# Swaps at a minibinder's interface with a PRC-barrel protein

The surface this binder covers combines a hydrophobic stretch of helix with neighboring strands and loops rich in charged side chains. It belongs to a PRC-barrel domain-containing protein from Bacillota, and the binder is a 65-residue minibinder with three helices.

Target sequence: MMLKGREILSLPVVTSDAGKQIGEVKDIIYDPTQNKILGYLVEIGGWLRDGKGFLHSDLLRREDDCLVVENESIIRKIGSIPELKQVLDEKRDIRGLRVERDDGRHIGVIRDLVLDEETGEITGYEVSDGVIQDLLNGRTTIPNTGISIASDKVVTSMGVDYDTEMKGELR

Starting binder: GPSAEEIASRIRENFRVQRSLEEAERMYEAVLDALEEMGLDGETYFELLEVAYRAYERARRFLAQ

Structure prediction before any mutation:
Amino acid sequence: MMLKGREILSLPVVTSDAGKQIGEVKDIIYDPTQNKILGYLVEIGGWLRDGKGFLHSDLLRREDDCLVVENESIIRKIGSIPELKQVLDEKRDIRGLRVERDDGRHIGVIRDLVLDEETGEITGYEVSDGVIQDLLNGRTTIPNTGISIASDKVVTSMGVDYDTEMKGELR
Amino acid sequence: GPSAEEIASRIRENFRVQRSLEEAERMYEAVLDALEEMGLDGETYFELLEVAYRAYERARRFLAQ
């Protein structure tokens, strides 16, 4: 089942050993070059805190209303978790970048992740081409395949559905 | 077209993905402009303005943490 990244945000993080809520998800840390969620940024205590989080590999399970980890010691400073620190330091996050087709046609701006619920794989990205269009018709998605990432934009190969619709409509 | 509740839901979702206070503020302005352009009746328009404001304020608090 496909899941949007925003469905994970603000979820409680609870322990399996005590059933205790220890924080809530503030962000997803991911690597678009590997198509993987790497971990989660977690807010503890409700105020501004140093960035703490945990690895996706330490997630026991996702439930509809929470993320479950074994115990409190799973949550640590992101700077002490090399895999997460590296992705953040290198600023690999592509949310907010504009998307173009390889012929230069504007598609929109990446707003969210599309995930496979069972694997935690990033299967694609939610794209917006304007707020009016979003409110009237919703957003569209691009697959994780055939994309190329630059510092200021993402380029996708001429998409199957987008290209097919254009040709069909024009004929 | 979409119902008022469908539009309200999409407004709330737009604010859940903002990455910075600047982006949230720009999104809020864009949503207000869009609502003005959509030709809504007055009661629906004011309802959705309130939805937008609450979603924006929630996003601001989330991002300020």

All structures and outcomes here are computed rather than measured, so every effect on binding is a prediction. Each step makes one or more swaps in the running best, initially the starting binder. Residues are the binder's unless identified as the target's.

## Around the target's hydrophobic helix

Q: A34, in helix 2, rests against target I132. How does A34I rate as a change to binding?

A: Very harmful, by prediction. The variant has no reliable placement on the target, suggesting that this closely packed spot lacks room for a branched side chain.

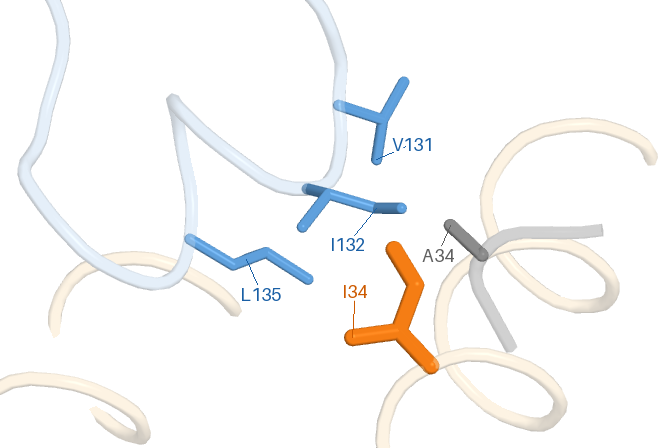
A34I is shown with the old side chain in gray, the new one in orange, and target V131, I132 and L135 in blue. Only one of the repeated predictions is pictured each time, with dashes for its possible hydrogen bonds; only those that persist from model to model count as bonds in the text.

Q: I11, in helix 1, packs against target L135, while L63, in helix 3, grazes target K26. True or false: with I11K+L63I, the binder no longer binds as well as the running best.

A: True, it is predicted to bind far less well, and no convincing complex emerges. A charge beside target L135 is a plausible cause, though the swaps cannot be judged separately.

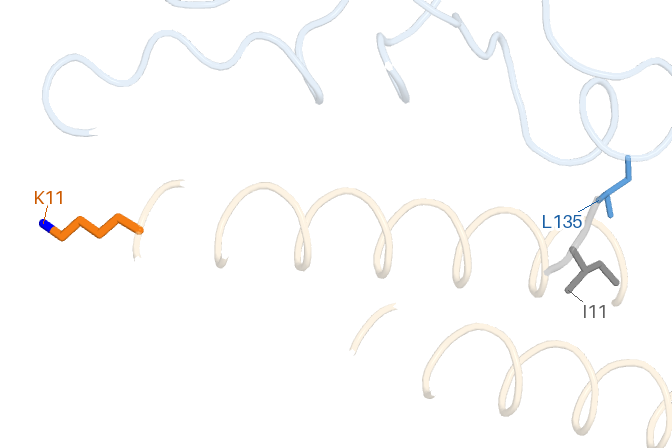
I11K is overlaid on the earlier design's pose beside target L135.

Q: L35, in helix 2, only brushes target L135. Does the L35W variant still hold onto the target as well as before?

A: No, its modelled hold is much weaker, and its position becomes uncertain. So slight an original contact explains little, but the bulky tryptophan may disturb the packing of the binder's own helices.

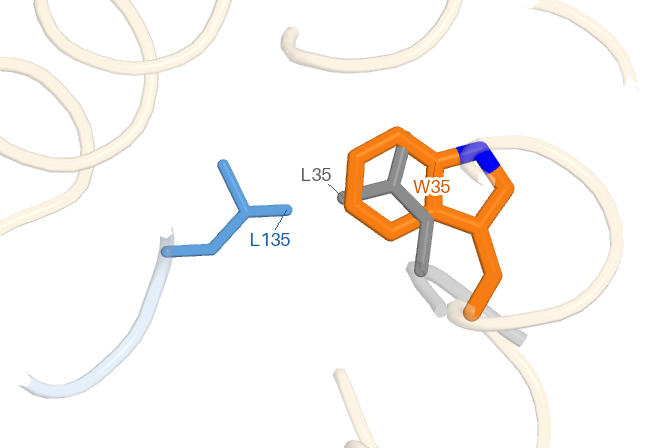
L35W is overlaid on the earlier design's pose near target L135.

Q: M38, in helix 2, lies against target L135 and L136, while R61, in helix 3, makes no lasting target contact. Is M38L+R61K an improvement over the running best?

A: Yes, a predicted improvement, and both swaps carry forward. L38 contacts target L136, K61 remains unengaged, and F62 gains contact with target S10. The less flexible leucine may suit the hydrophobic patch, but neither swap is tested alone.

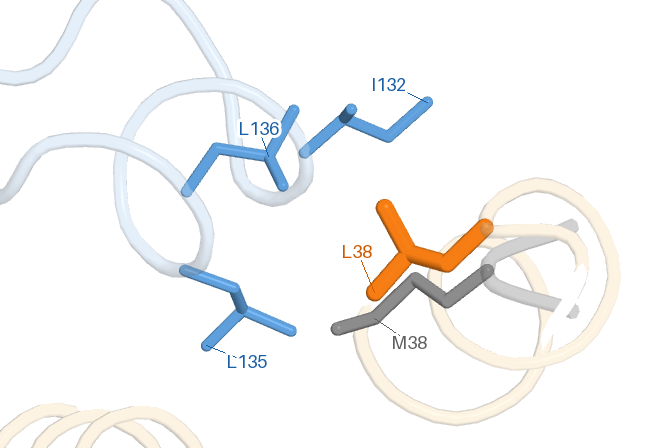
M38L appears with target I132, L135 and L136.

Q: A30, in helix 2, sits against target V131. Is A30P a gain, a loss or neutral for binding?

A: A large predicted loss, with no dependable bound arrangement. Proline cannot donate a backbone hydrogen bond and probably distorts the helix where it meets the target.

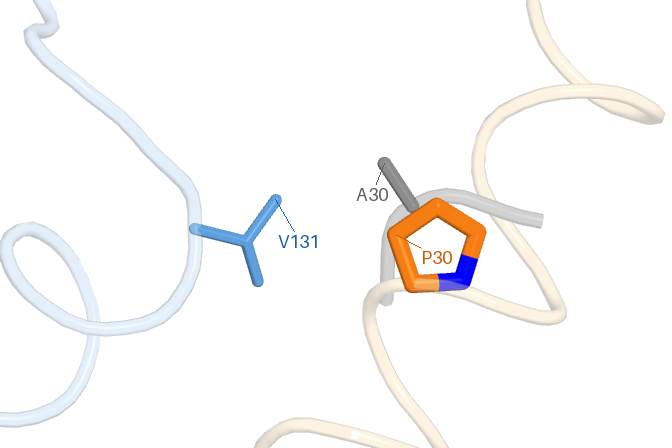
A30P appears beside target V131.

Q: I11 contacts target L135, and L63 lightly touches target K26. Does I11R+L63V hurt or help binding?

A: It hurts badly in the prediction, leaving the binder without a clear placement. The echo of I11K+L63I suggests that a positive charge is unwelcome against target L135. However, both variants also put a beta-branched residue at position 63, which could weaken helix 3.

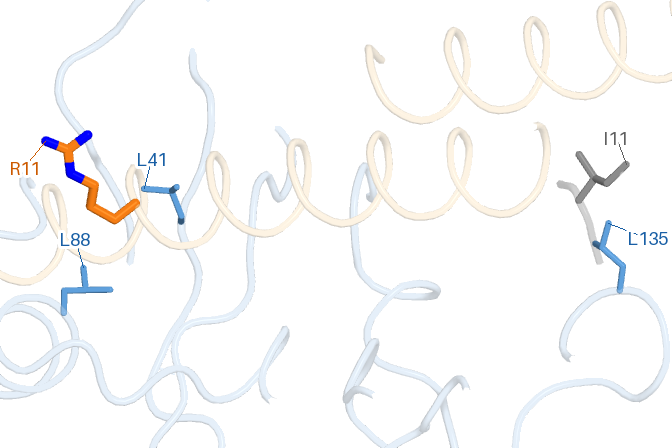
I11R is overlaid on the earlier design's pose with target L41, L88 and L135.

## The charged patch around target R6

Q: V17, in helix 1, lies against target R6 and D112. How does V17E rate as a change to binding?

A: Strongly beneficial, by prediction, and it joins the running best. E17 still leans on target R6 and forms salt bridges with target R6 and R139, while R19 regains its starting bridge to target D27. Attraction to the arginines apparently outweighs repulsion from nearby target D112 and E126.

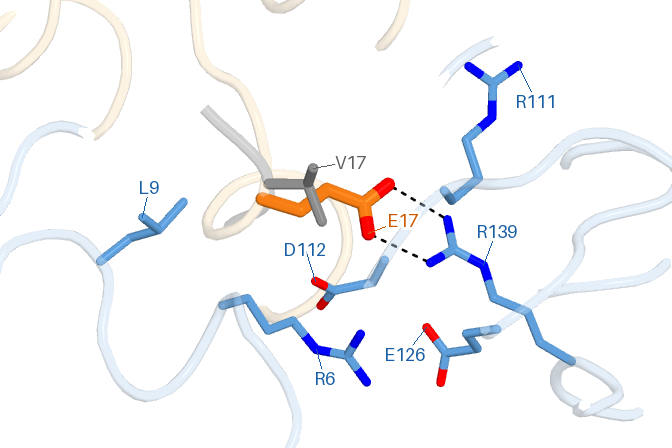
V17E appears among target R6, L9, R111, D112, E126 and R139.

Q: E13, in helix 1, packs against target R6 and forms a salt bridge with it. True or false: with E13Q, the binder no longer binds as well as the running best.

A: False; it is expected to bind about as well, though the swap is not kept. Q13 retains the packing and hydrogen-bonds to target R6, which seems an adequate substitute for the bridge. Hydrogen bonds also appear from R16 to the backbone of target L9 and from Q65 to target E24.

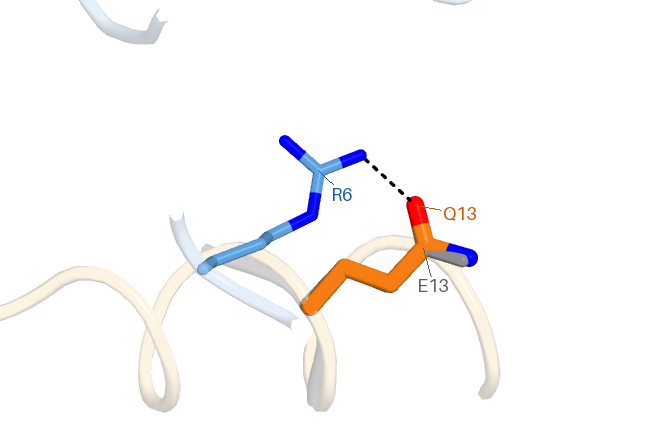
E13Q appears beside target R6.

Q: R16, in helix 1, lies along target R6 and E7 and hydrogen-bonds to their backbone. Does the R16V variant still hold on as well as before?

A: No, its computed hold is far weaker. V16 keeps only the packing against target R6, so the likely cost is the loss of arginine's reach and hydrogen-bond donors.

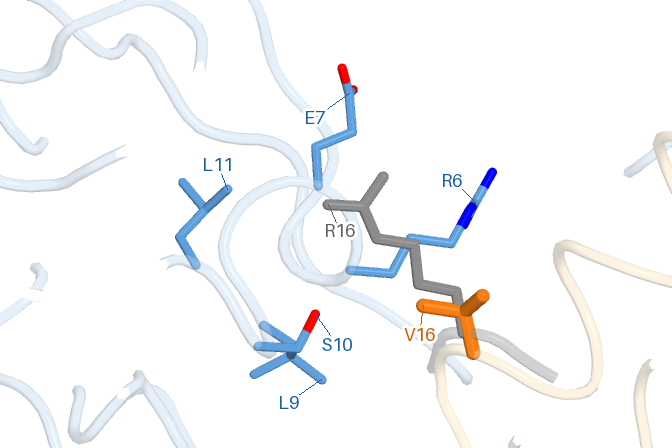
R16V appears with target R6, E7, L9, S10 and L11.

## Along the target's strands

Q: F62, in helix 3, covers target S10, E24 and K26. Is F62K an improvement over the running best?

A: No, it is a predicted setback. K62 forms a salt bridge with target E24 but gives up the ring's broad packing, which seems to be worth more even on this polar surface.

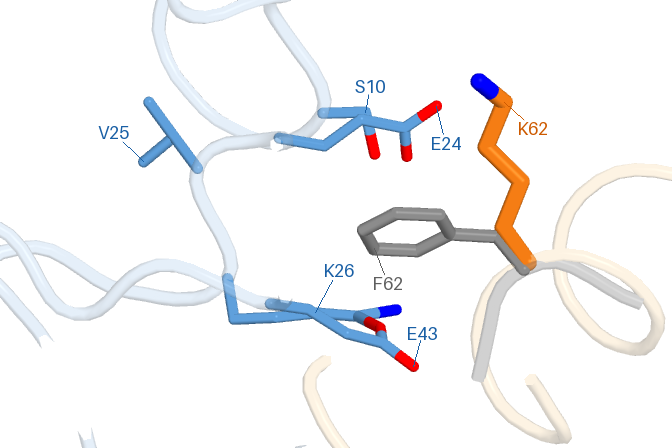
F62K appears with target S10, E24, V25, K26 and E43.

Q: Q65, at the binder's C-terminus, touches target E43. Is Q65R a gain, a loss or neutral for binding?

A: Neutral in the prediction, so Q65 stays. R65 makes a salt bridge with target E24 and a backbone hydrogen bond to target K26, while R19 adds packing against target D27. Contacts at an exposed, mobile chain end may barely repay the cost of holding it still.

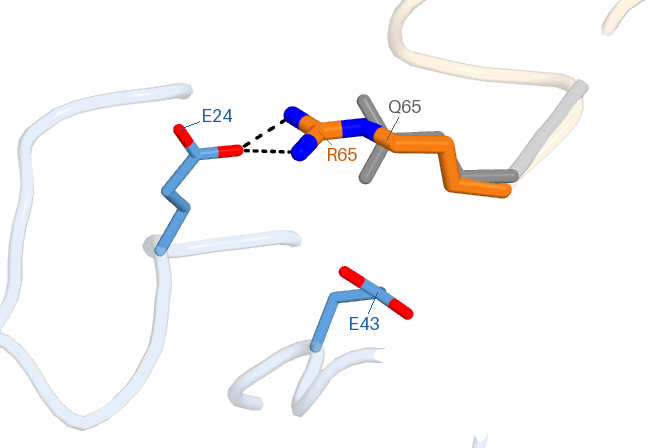
Q65R appears with target E24 and E43.

Q: R19, in the loop after helix 1, forms salt bridges with target D27 and D93 while resting against the like-charged target R95. Does R19M hurt or help binding?

A: It hurts predicted binding severely, and no trustworthy complex results. Methionine removes any repulsion from target R95 but cannot pair with the aspartates, which probably anchor this loop.

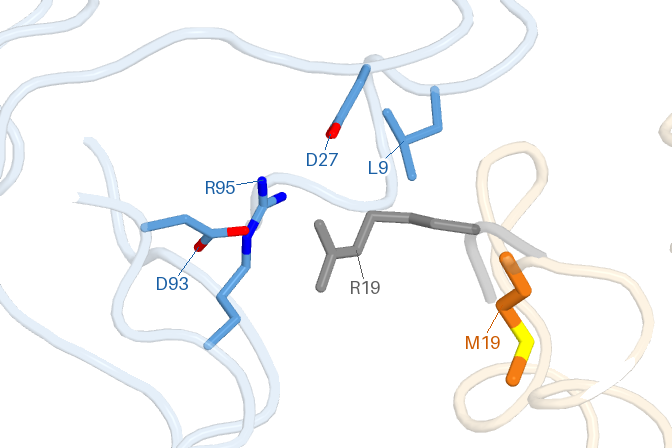
R19M is overlaid on the earlier design's pose with target L9, D27, D93 and R95.

## The binder's first helix and N-terminus

Q: E13 lies against target R6 and pairs with its charge. How does E13F rate as a change to binding?

A: Very harmful, as modelled. F13 still touches target R6, but the salt bridge is gone. Since glutamine is tolerated here, the position seems to need a hydrogen-bond acceptor more than a charge.

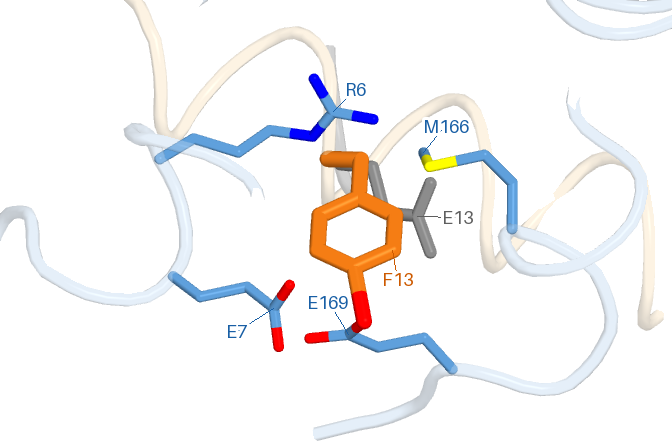
E13F appears with target R6, E7, M166 and E169.

Q: N14, in helix 1, hydrogen-bonds to target R139. True or false: with N14L, the binder no longer binds as well as the running best.

A: False; it is predicted to bind better and becomes the running best. L14 trades the hydrogen bond for packing against target D134, R10 gains contact with target N137, and Q65 hydrogen-bonds to target E24. Leucine favors helices more than asparagine does and may fill the space better, while E17 already offers target R139 a partner.

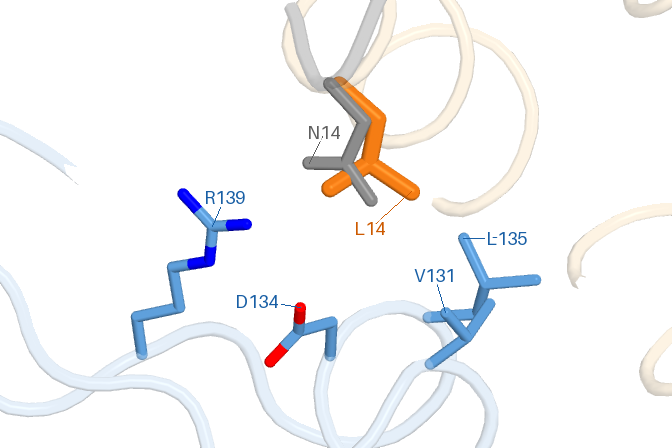
N14L appears with target V131, D134, L135 and R139.

Q: G1, at the N-terminus, has no persistent target contact, while I11 meets target L135. Does the G1Q+I11F variant still hold on as well as before?

A: No, it is expected to hold on far less well. Q1 stays unengaged, F11 still meets target L135, and R16 gains a hydrogen bond to the backbone of target E7. However, I7 loses target L135, and R10 loses target N137 and G138. The larger ring may wedge its neighbors away, although a role for G1Q cannot be excluded.

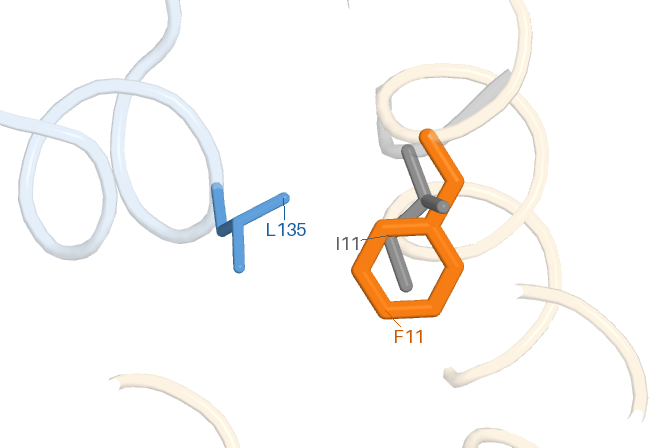
I11F appears beside target L135.

Q: P2, in the N-terminal loop, touches target L136, and L14 rests on target D134. Is P2L+L14V an improvement over the running best?

A: No, it is a large predicted setback. L2 keeps the contact with target L136, but V14 loses target D134 and only skims target R139. Valine's shorter reach and poorer fit to helices may be responsible, though P2L could contribute.

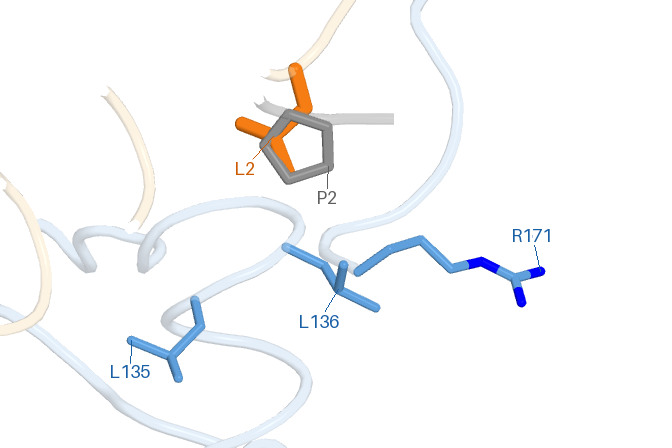
P2L appears with target L135, L136 and R171.

Q: P2 sits against target L136, and E13 forms its salt bridge with target R6. Is P2Y+E13S a gain, a loss or neutral for binding?

A: A predicted loss. Y2 scarcely reaches target L136, and S13 touches target R6 without a bridge. L14 loses target D134, while R16 gains a hydrogen bond to the backbone of target E7. Serine may be too short to bond as glutamate or glutamine does, but either swap could account for the result.

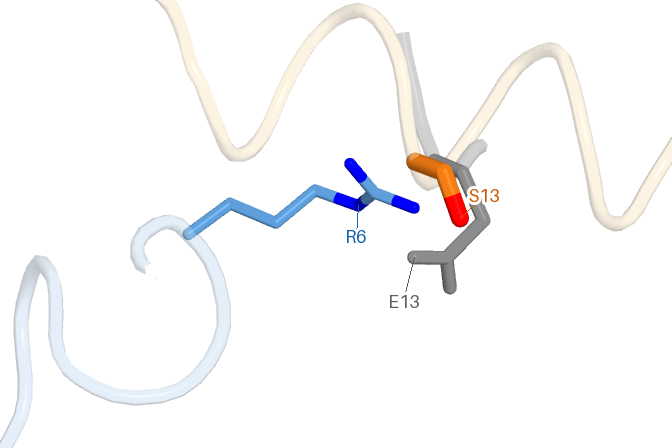
E13S appears beside target R6.

## The interface as a whole

The overall best design carries N14L+V17E+M38L+R61K. It is predicted to bind far better than the starting binder, and its interface is modelled with confidence.

Final binder: GPSAEEIASRIRELFREQRSLEEAERMYEAVLDALEELGLDGETYFELLEVAYRAYERARKFLAQ

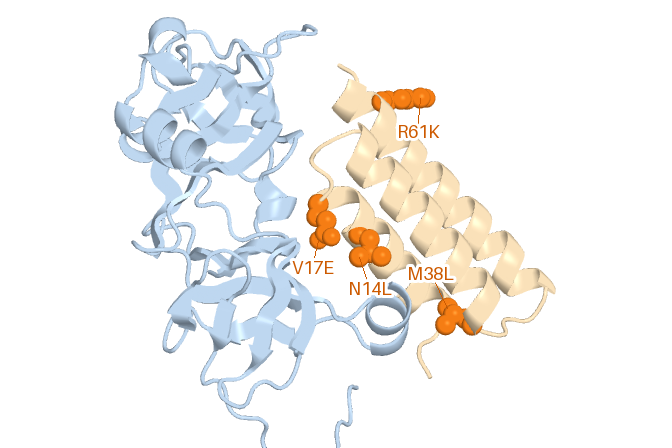
The whole final complex shows the target in pale blue, the binder in pale orange, and the side chains that differ from the start as orange spheres.

Over target V131, I132, L135 and L136, the predictions favor a snug, largely nonpolar face built from P2, I7, I11, M27, A30, A34 and L38, with L14 against target D134. Positions 30 and 34 appear suited to alanine, and position 11 to a medium aliphatic side chain, though the evidence at positions 2, 11 and 38 comes only from paired swaps. R10, never varied, hydrogen-bonds to the backbone of target L135 and L136.

On the charged surface, they favor glutamate at position 17 near target R6 and R139, glutamate or glutamine at 13, arginine at 16, and arginine at 19 facing target D27 and D93. Phenylalanine is preferred to lysine at 62, while 65 accepts glutamine or arginine.

The predictions argue against extra bulk at 34 or 35, proline at 30, and probably a positive charge or a ring at 11. They also disfavor replacing the long polar side chains at 13, 16 and 19 with hydrophobic ones.